Biochemist: How does a nanobody grip a small helical protein whose greasy side chains lie among lysines? Our target is a CsbD family protein from Pseudomonadota.

Target: MNADELKGKWQQLVGKLREQWSKLTDDDWQQVKGNKDQLVGKIKERYGVEKEEVEKQLRDFFNKNKDDHQ

Starting nanobody, numbered sequentially along the chain: EVQLVESGGGLVQPGRSLTLSCAASGFNVDLAQMGWYRQAPGKQRELVAAIFDENTTYADSVKGRFTISRDNAKNSIYLQMNSLRPEDTALYYCAAIILDDDDEYWGQGTQVTVSS

This is the structural model for those sequences.
């Protein structure tokens, strides 16, 4: 697999993440900037769910989108 | 501020092993596509291995010999290089594409030299 294919897979995952938590605004995503605590905080704020539930949903999201075959 | 710092390079004999480390700051490695690239003299930079969300990929030339891993607690990635060959000689770079940032971030590189 080459770098362009890998970047495309990454962009697909980012797209699914944004679709899953579509209440986050563009400004919300800008503030996250790869910071996991910020992502959890923004999801909690926009969806009104507790931190433990947000963390569970994030774990489930990444497990659901796992691809061991690349 | 995003920083990537590689370490673990050196001079080794063919058939031996090395482990490269890359410590990241300014973002969480589990919210990024992380990778190892290498550039040998006179050649273009090429992907060696990459990881995101437990998905891994390897260049055909290193498959079965190299293993990428991620330690979220240390905010680091590693490259375990086994059965090293002279053609693995290169400057190895850590690189990242961070969630919702299209820019690529690069370390300064660590030299691996495989020679008798």
């Amino acid at each position: 697999m080459n770098a362009d294919e890998l970047k495309g897979k990454w962009q697909q995952l980012v797209g699914k993440l944004r679709e899953q938590w579509s209440k986050l605004t563009d400004d919300d995503w800008q503030q996250v900037k790869g910071n996991k605590d910020q992502l959890v905080g923004k999801i909690k704020e926009r969806y009104g769910v507790e931190k433990e539930e947000v963390e569970k949903q994030l774990r489930d999201f990444f497990n659901k989108n796992k691809d061991d075959h690349q | 501020e995003v920083q990537l710092v590689e370490s673990g390079g050196g001079l080794v004999q063919p058939g031996r092993s090395l482990t490269l480390s890359c410590a990241a700051s300014g973002f969480n490695v589990d919210l990024a596509q992380m990778g190892w690239y290498r550039q040998a003299p006179g050649k273009q930079r090429e992907l060696v291995a990459a990881i995101f969300d437990e998905n891994t990929t390897y260049a055909d030339s290193v498959k079965g010999r190299f293993t990428i891993s991620r330690d979220n607690a240390k905010n680091s990635i590693y490259l375990q290089m086994n059965s090293l060959r002279p053609e693995d000689t290169a400057l190895y770079y850590c690189a990242a594409i961070i969630l919702d940032d299209d820019d690529e971030y690069w370390g300064q590189g660590t030299q691996v030299t495989v020679s008798s």

Structural biologist: It has to cover the hydrophobic surface while accommodating the charges around it. All structures and binding changes here are computed, not measured. We compare each variant with the parent sequence, the best design so far.

Biochemist: Binder G26 grazes target K33, and binder L99 rests against target W10, V14 and L17. Say we introduce G26D and L99K. Gain, loss or no real change?

Structural biologist: A large predicted loss. No reliable pose emerges. Burying lysine in a hydrophobic patch is a plausible cause, but either swap could be responsible.

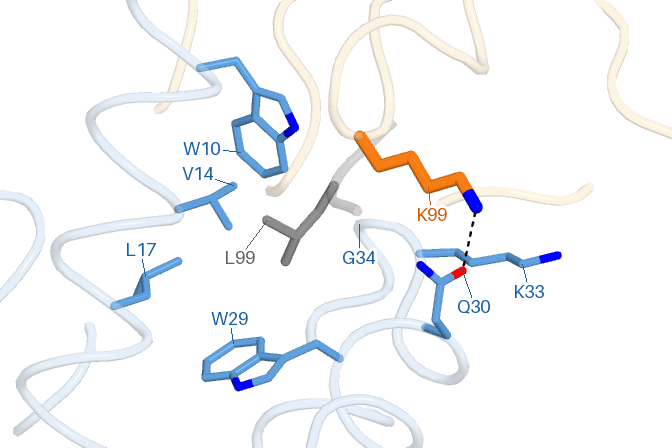
L99K near target W10, V14 and L17, with the old side chain gray, the new one orange and target residues blue. These views use one predicted model apiece and draw its polar contacts as dashes; the text follows the consensus of the predictions, so the two can differ.

Biochemist: Binder A32 skims target W10, while binder D53 meets target L13 and F62. What happens to affinity with A32F and D53L?

Structural biologist: Predicted affinity falls sharply. The binder cannot be placed with confidence, so there are no contacts to explain why.

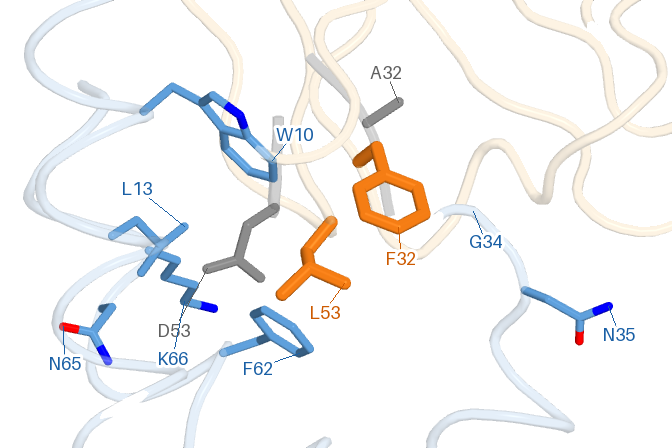
D53L and A32F near target W10, L13 and F62.

Biochemist: Binder N28 hydrogen-bonds to the backbone of target G34 and K36. Binder D100 forms a salt bridge with target R18 and touches W29. Does the binder attach better after N28D and D100G?

Structural biologist: Yes, it is predicted to, and both swaps enter the parent sequence. D28 keeps those hydrogen bonds, while G100 gives up the bridge. Neighbouring binder L99 gains target W29 and a backbone bond to G34, though it loses V14. Glycine may let CDR3 settle closer, and aspartate may suit target K36, but their effects are not separated.

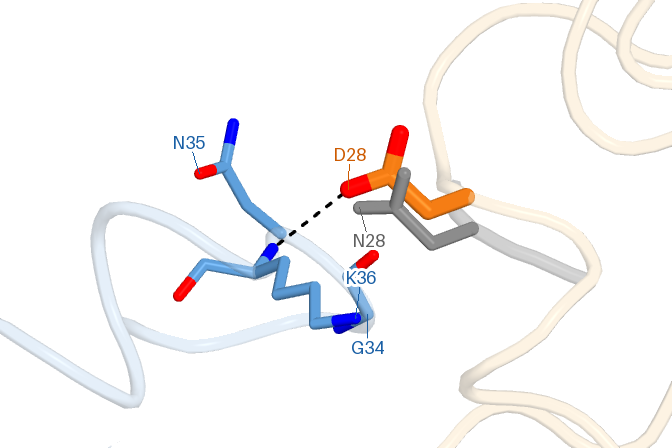
N28D beside target G34, N35 and K36.

Biochemist: Binder F52, in CDR2, lies against target W10, L13 and F62. True or false: F52Y weakens binding.

Structural biologist: False, modelled binding strengthens, and the swap is kept. Y52 contacts target L6, W10 and L13, binder Q33 gains a hydrogen bond to the L6 backbone, and binder L99 regains target V14. Tyrosine probably preserves aromatic packing while seating the loops better.

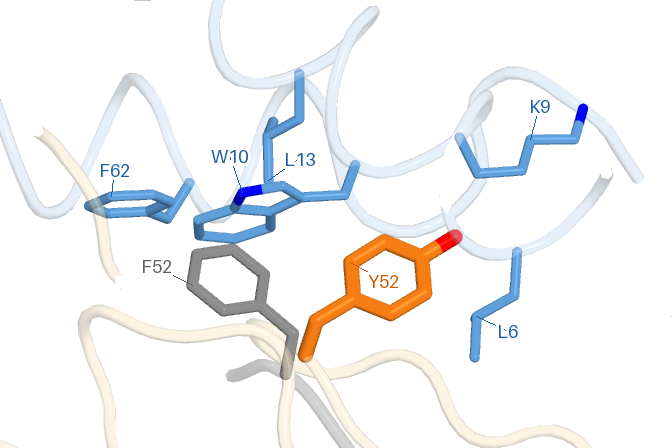
F52Y among target L6, W10 and L13.

Biochemist: Besides that bond, binder Q33 touches target L6 and W10; binder D103 has no stable contact. With Q33R and D103R, gain, loss or no change?

Structural biologist: A predicted loss. R33 keeps the packing without the hydrogen bond, R103 finds no partner, and binder E104 loses its salt bridge to target K7. Extra positive charge may be unwelcome near that lysine.

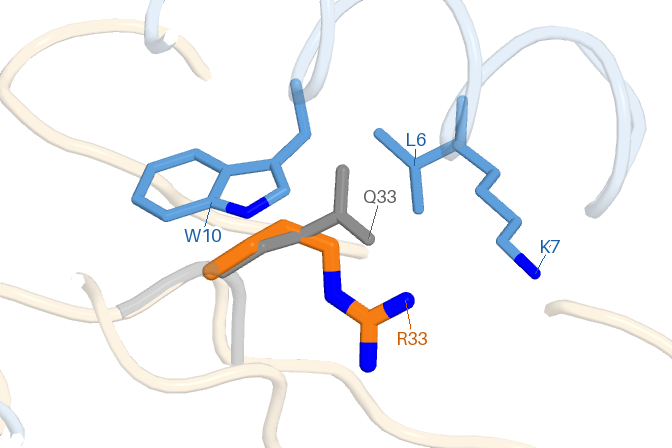
Q33R beside target L6, K7 and W10.

Biochemist: Binder D30, in CDR1, makes a salt bridge with target K36. What does D30S do to affinity?

Structural biologist: Computed affinity holds steady, and the parent sequence stays. Serine makes no lasting contact, and the bridge from binder E54 to target K66 also goes. Water may compete well enough that these pairs add little.

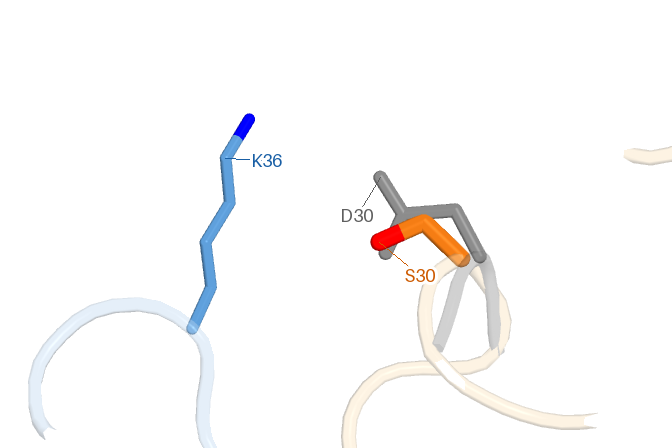
D30S near target K36.

Biochemist: Binder Y52 covers target L6, W10 and L13, and binder L99 covers target W10, V14, L17 and W29. Is attachment better after Y52D and L99M?

Structural biologist: No, it is predicted to be far poorer. Of those partners, D52 retains only W10, and M99 only W10 and L17. Thinner hydrophobic coverage, with a carboxylate replacing a ring, is the likely cost.

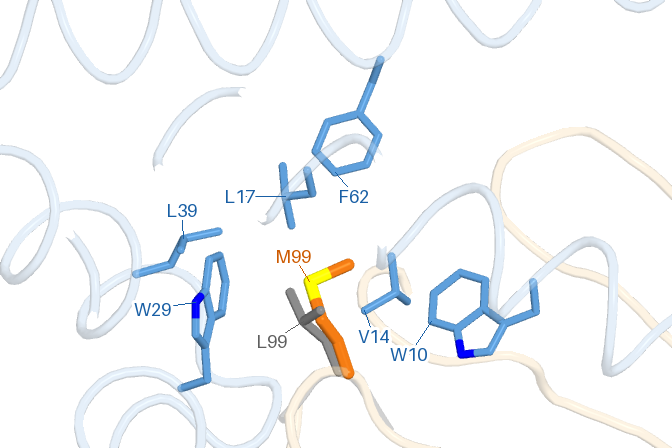
L99M among target W10, V14, L17 and W29.

Biochemist: Binder T56 has no stable contact, and binder I98 only brushes target W10, K33 and G34. True or false: T56P with I98L weakens binding.

Structural biologist: False, predicted binding strengthens, and both join the parent sequence. L98 rests against target K33, binder L31 gains target F62, and binder Y52 gains target K9. P56 makes no steady contact but might stiffen CDR2. Either swap could supply the benefit.

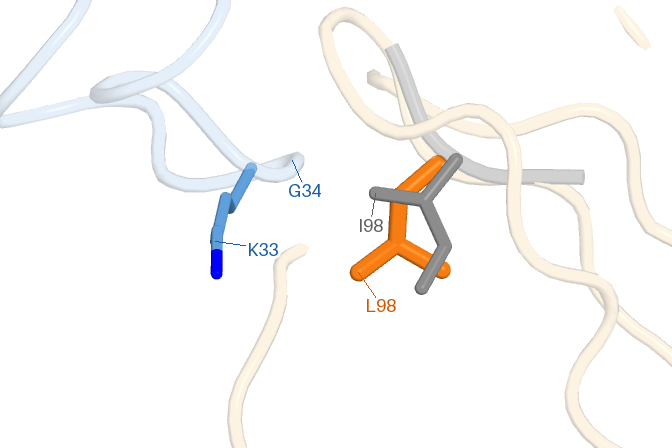
I98L beside target K33 and G34.

Biochemist: Binder Q33 still bonds to target L6, and binder G100 skims target W29, Q30 and K33. Say we make Q33F and G100D. Gain, loss or neither?

Structural biologist: A computed loss. D100 restores the bridge to target R18, and F33 touches target L6, K7 and W10. But the hydrogen bond disappears, and binder L47 and A50 leave L6, which may outweigh the bridge.

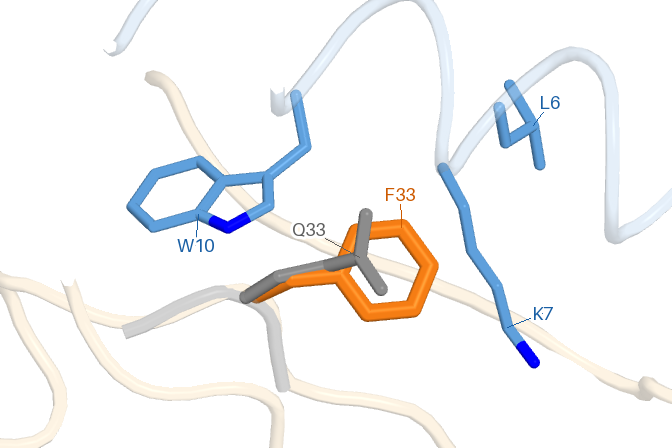
Q33F near target L6, K7 and W10.

Biochemist: Binder L99 now nestles among target W10, V14, L17, W29 and V32, with backbone bonds to K33 and G34. What happens to affinity with L99W?

Structural biologist: Predicted affinity drops steeply. Tryptophan reaches target L39 and F62 but loses V14, W29, V32 and the K33 bond. It seems too bulky to sit as leucine does.

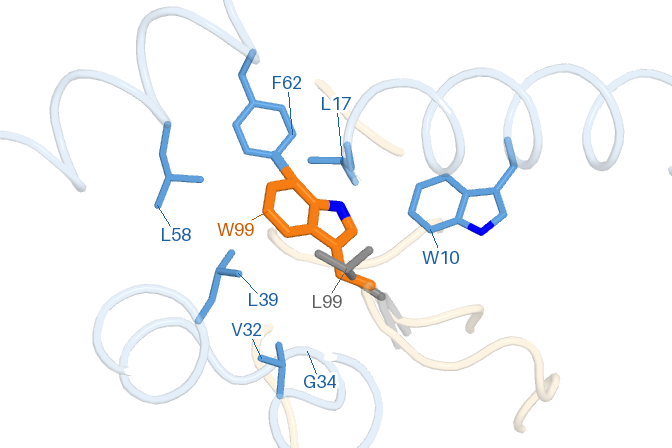
L99W among target W10, L17, L39 and F62.

Biochemist: Does the binder attach better after Q33N, which shortens the side chain lying against target L6 and W10?

Structural biologist: No, modelled attachment is about as before, so Q33 stays. N33 touches both residues without the hydrogen bond, suggesting that this bond is dispensable when a compact amide fills the space.

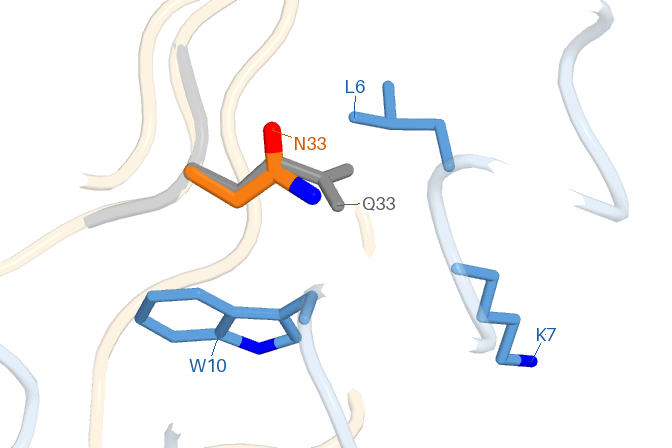
Q33N beside target L6, K7 and W10.

Biochemist: Binder Q33 bonds to target L6, while binder Y52 now touches target L6, K9, W10 and L13 and hydrogen-bonds to H69. True or false: Q33Y with Y52R weakens binding.

Structural biologist: True, it is predicted to weaken. Y33 bonds to target D67 and R52 to the backbone of target N65, but position 52 loses L6, K9 and H69. The new polar contacts apparently fail to compensate.

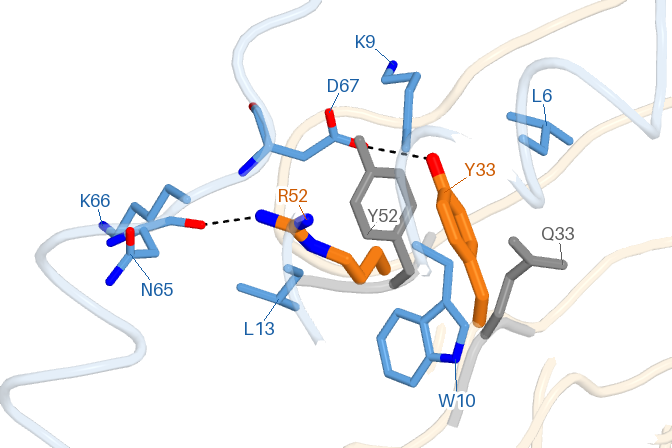
Y52R and Q33Y near target W10, L13, N65 and D67.

Biochemist: Binder L31 meets target G34, K36, L39 and F62, and binder Y52 has those same partners as before, from L6 to H69. With L31Q and Y52M, gain, loss or no change?

Structural biologist: A predicted loss. Q31 lets go of target L39 and F62, while M52 loses target L6 and the H69 bond. Both shed hydrophobic contact, so both may contribute.

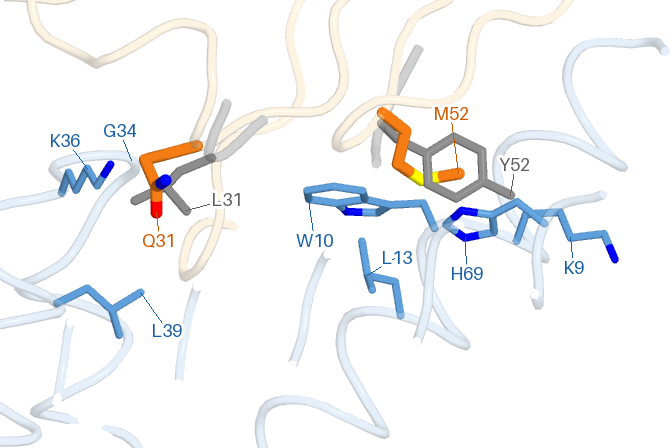
Y52M and L31Q near target W10, L13, K36 and L39.

Biochemist: Binder F27 leans on target G34. How does affinity respond to F27S?

Structural biologist: Computed affinity falls. S27 hydrogen-bonds to target N35, and the bonds to the target backbone at G34 and K36 pass from binder D28 to D30 and L31. That shift suggests the ring holds CDR1 in register.

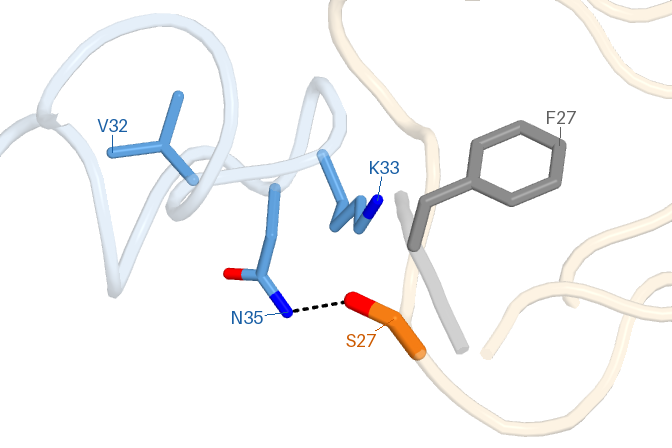
F27S near target V32, K33 and N35, with the old binder laid onto the new pose.

Biochemist: Binder E54 touches target K66, and binder A59 grazes target M1. Is attachment better after E54R and A59V?

Structural biologist: No, it is predicted to be much the same, and neither is kept. R54 still touches K66, and V59 has no steady partner. Tolerating a charge reversal suggests this edge is permissive.

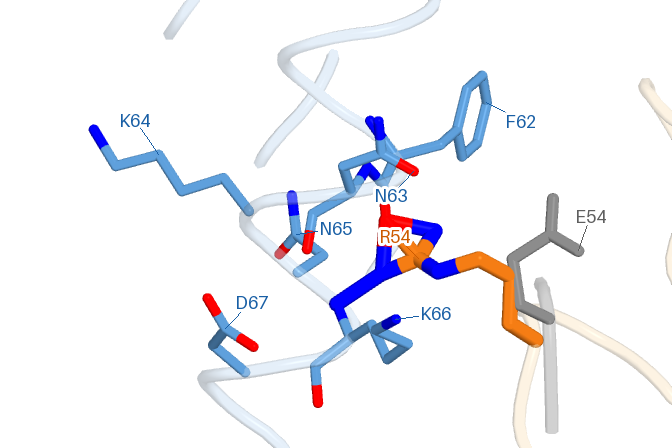
E54R near target N65, K66 and D67.

Biochemist: Binder N55 hydrogen-bonds to target Q70 and the K66 backbone, and binder I97 touches target W10. True or false: N55Y with I97W weakens binding.

Structural biologist: True, and the predicted drop is large. Y55 loses both bonds, W97 adds no partner, and binder Y52 slips off target L6 and K9. The larger rings may crowd the interface.

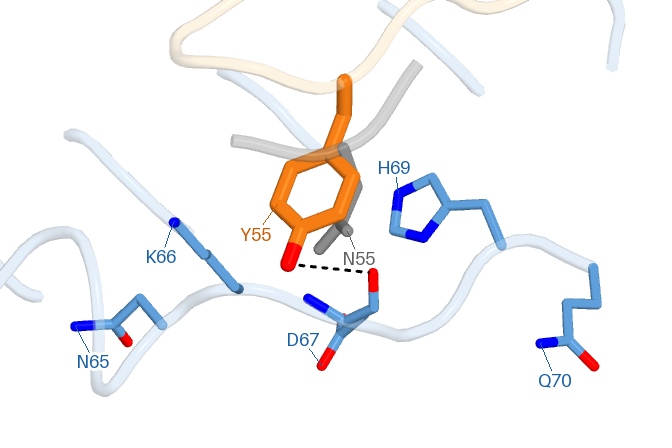
N55Y beside target K66, H69 and Q70.

Biochemist: Binder G100 hardly reaches target W29, Q30 and K33. Say we introduce G100L alone. Gain, loss or neither?

Structural biologist: A large predicted loss. Leucine contacts target V14, R18 and W29, yet binder L47 loses target N2 and A3, and binder Y52 loses target K9. A side chain here may disturb the overall seating, or prevent a turn that glycine allows.

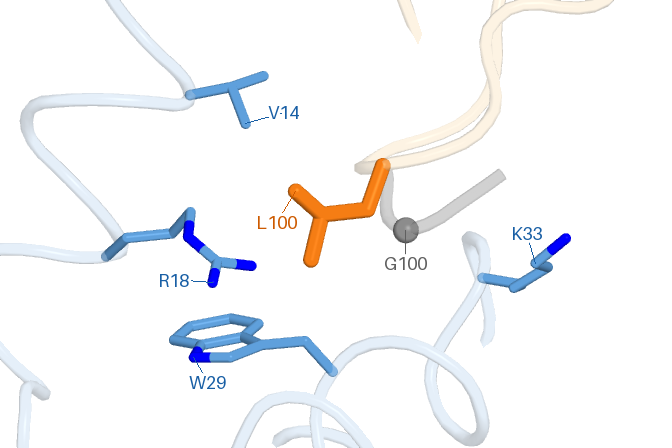
G100L near target V14, R18 and W29.

Biochemist: Binder Y52 bonds to target H69, and binder G100 skims target W29. What happens to affinity with Y52F and G100E?

Structural biologist: Modelled affinity falls a long way. F52 loses H69, and although E100 bridges to target R18, binder L99 loses target W29. This fits the earlier preferences for tyrosine and glycine, without showing which matters more.

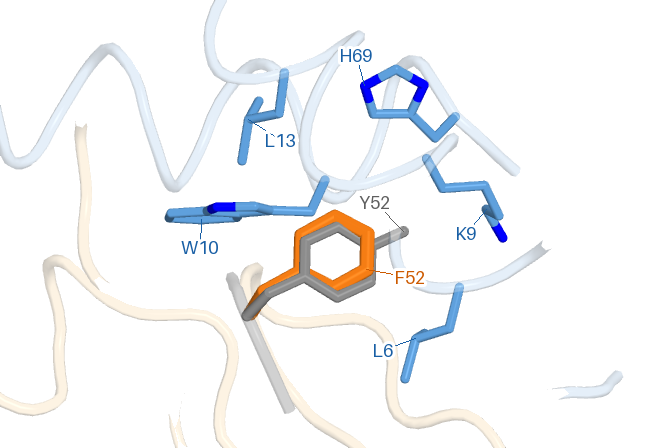
Y52F among target L6, W10, L13 and H69.

Biochemist: Which design comes out best overall?

Structural biologist: The one carrying N28D, F52Y, T56P, I98L and D100G. It is predicted to bind far better than the start, with a confidently modelled interface.

Final sequence: EVQLVESGGGLVQPGRSLTLSCAASGFDVDLAQMGWYRQAPGKQRELVAAIYDENPTYADSVKGRFTISRDNAKNSIYLQMNSLRPEDTALYYCAAILLGDDDEYWGQGTQVTVSS

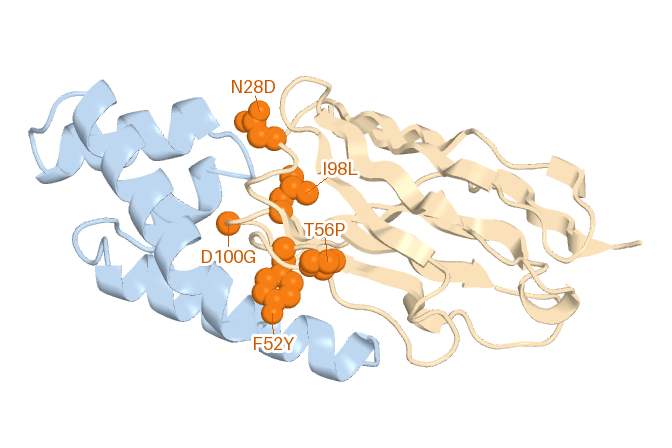
The whole final complex, with the target pale blue, the binder pale orange and side chains that differ from the start as orange spheres.

Biochemist: So what does this target want from a binder?

Structural biologist: The predictions favor well-fitted hydrophobic contact around target W10. That means leucine at binder 99, facing target V14, L17 and W29, and tyrosine at binder 52, covering target L6 and L13 and bonding to H69. Leucine at binder 31 probably helps by reaching target L39 and F62.

Around that core, they favor binder glycine at 100, phenylalanine at 27 and glutamine or asparagine at 33. Binder D28, N55, P56 and L98 belong to the best design too, though their support comes only from paired swaps. Binder positions 30 and 54 look tolerant.

They argue against extra bulk at 99 or 100 and, less directly, against charges in the hydrophobic core. Salt bridges seem to earn little here, so they are a poor reason to sacrifice packing or loop shape.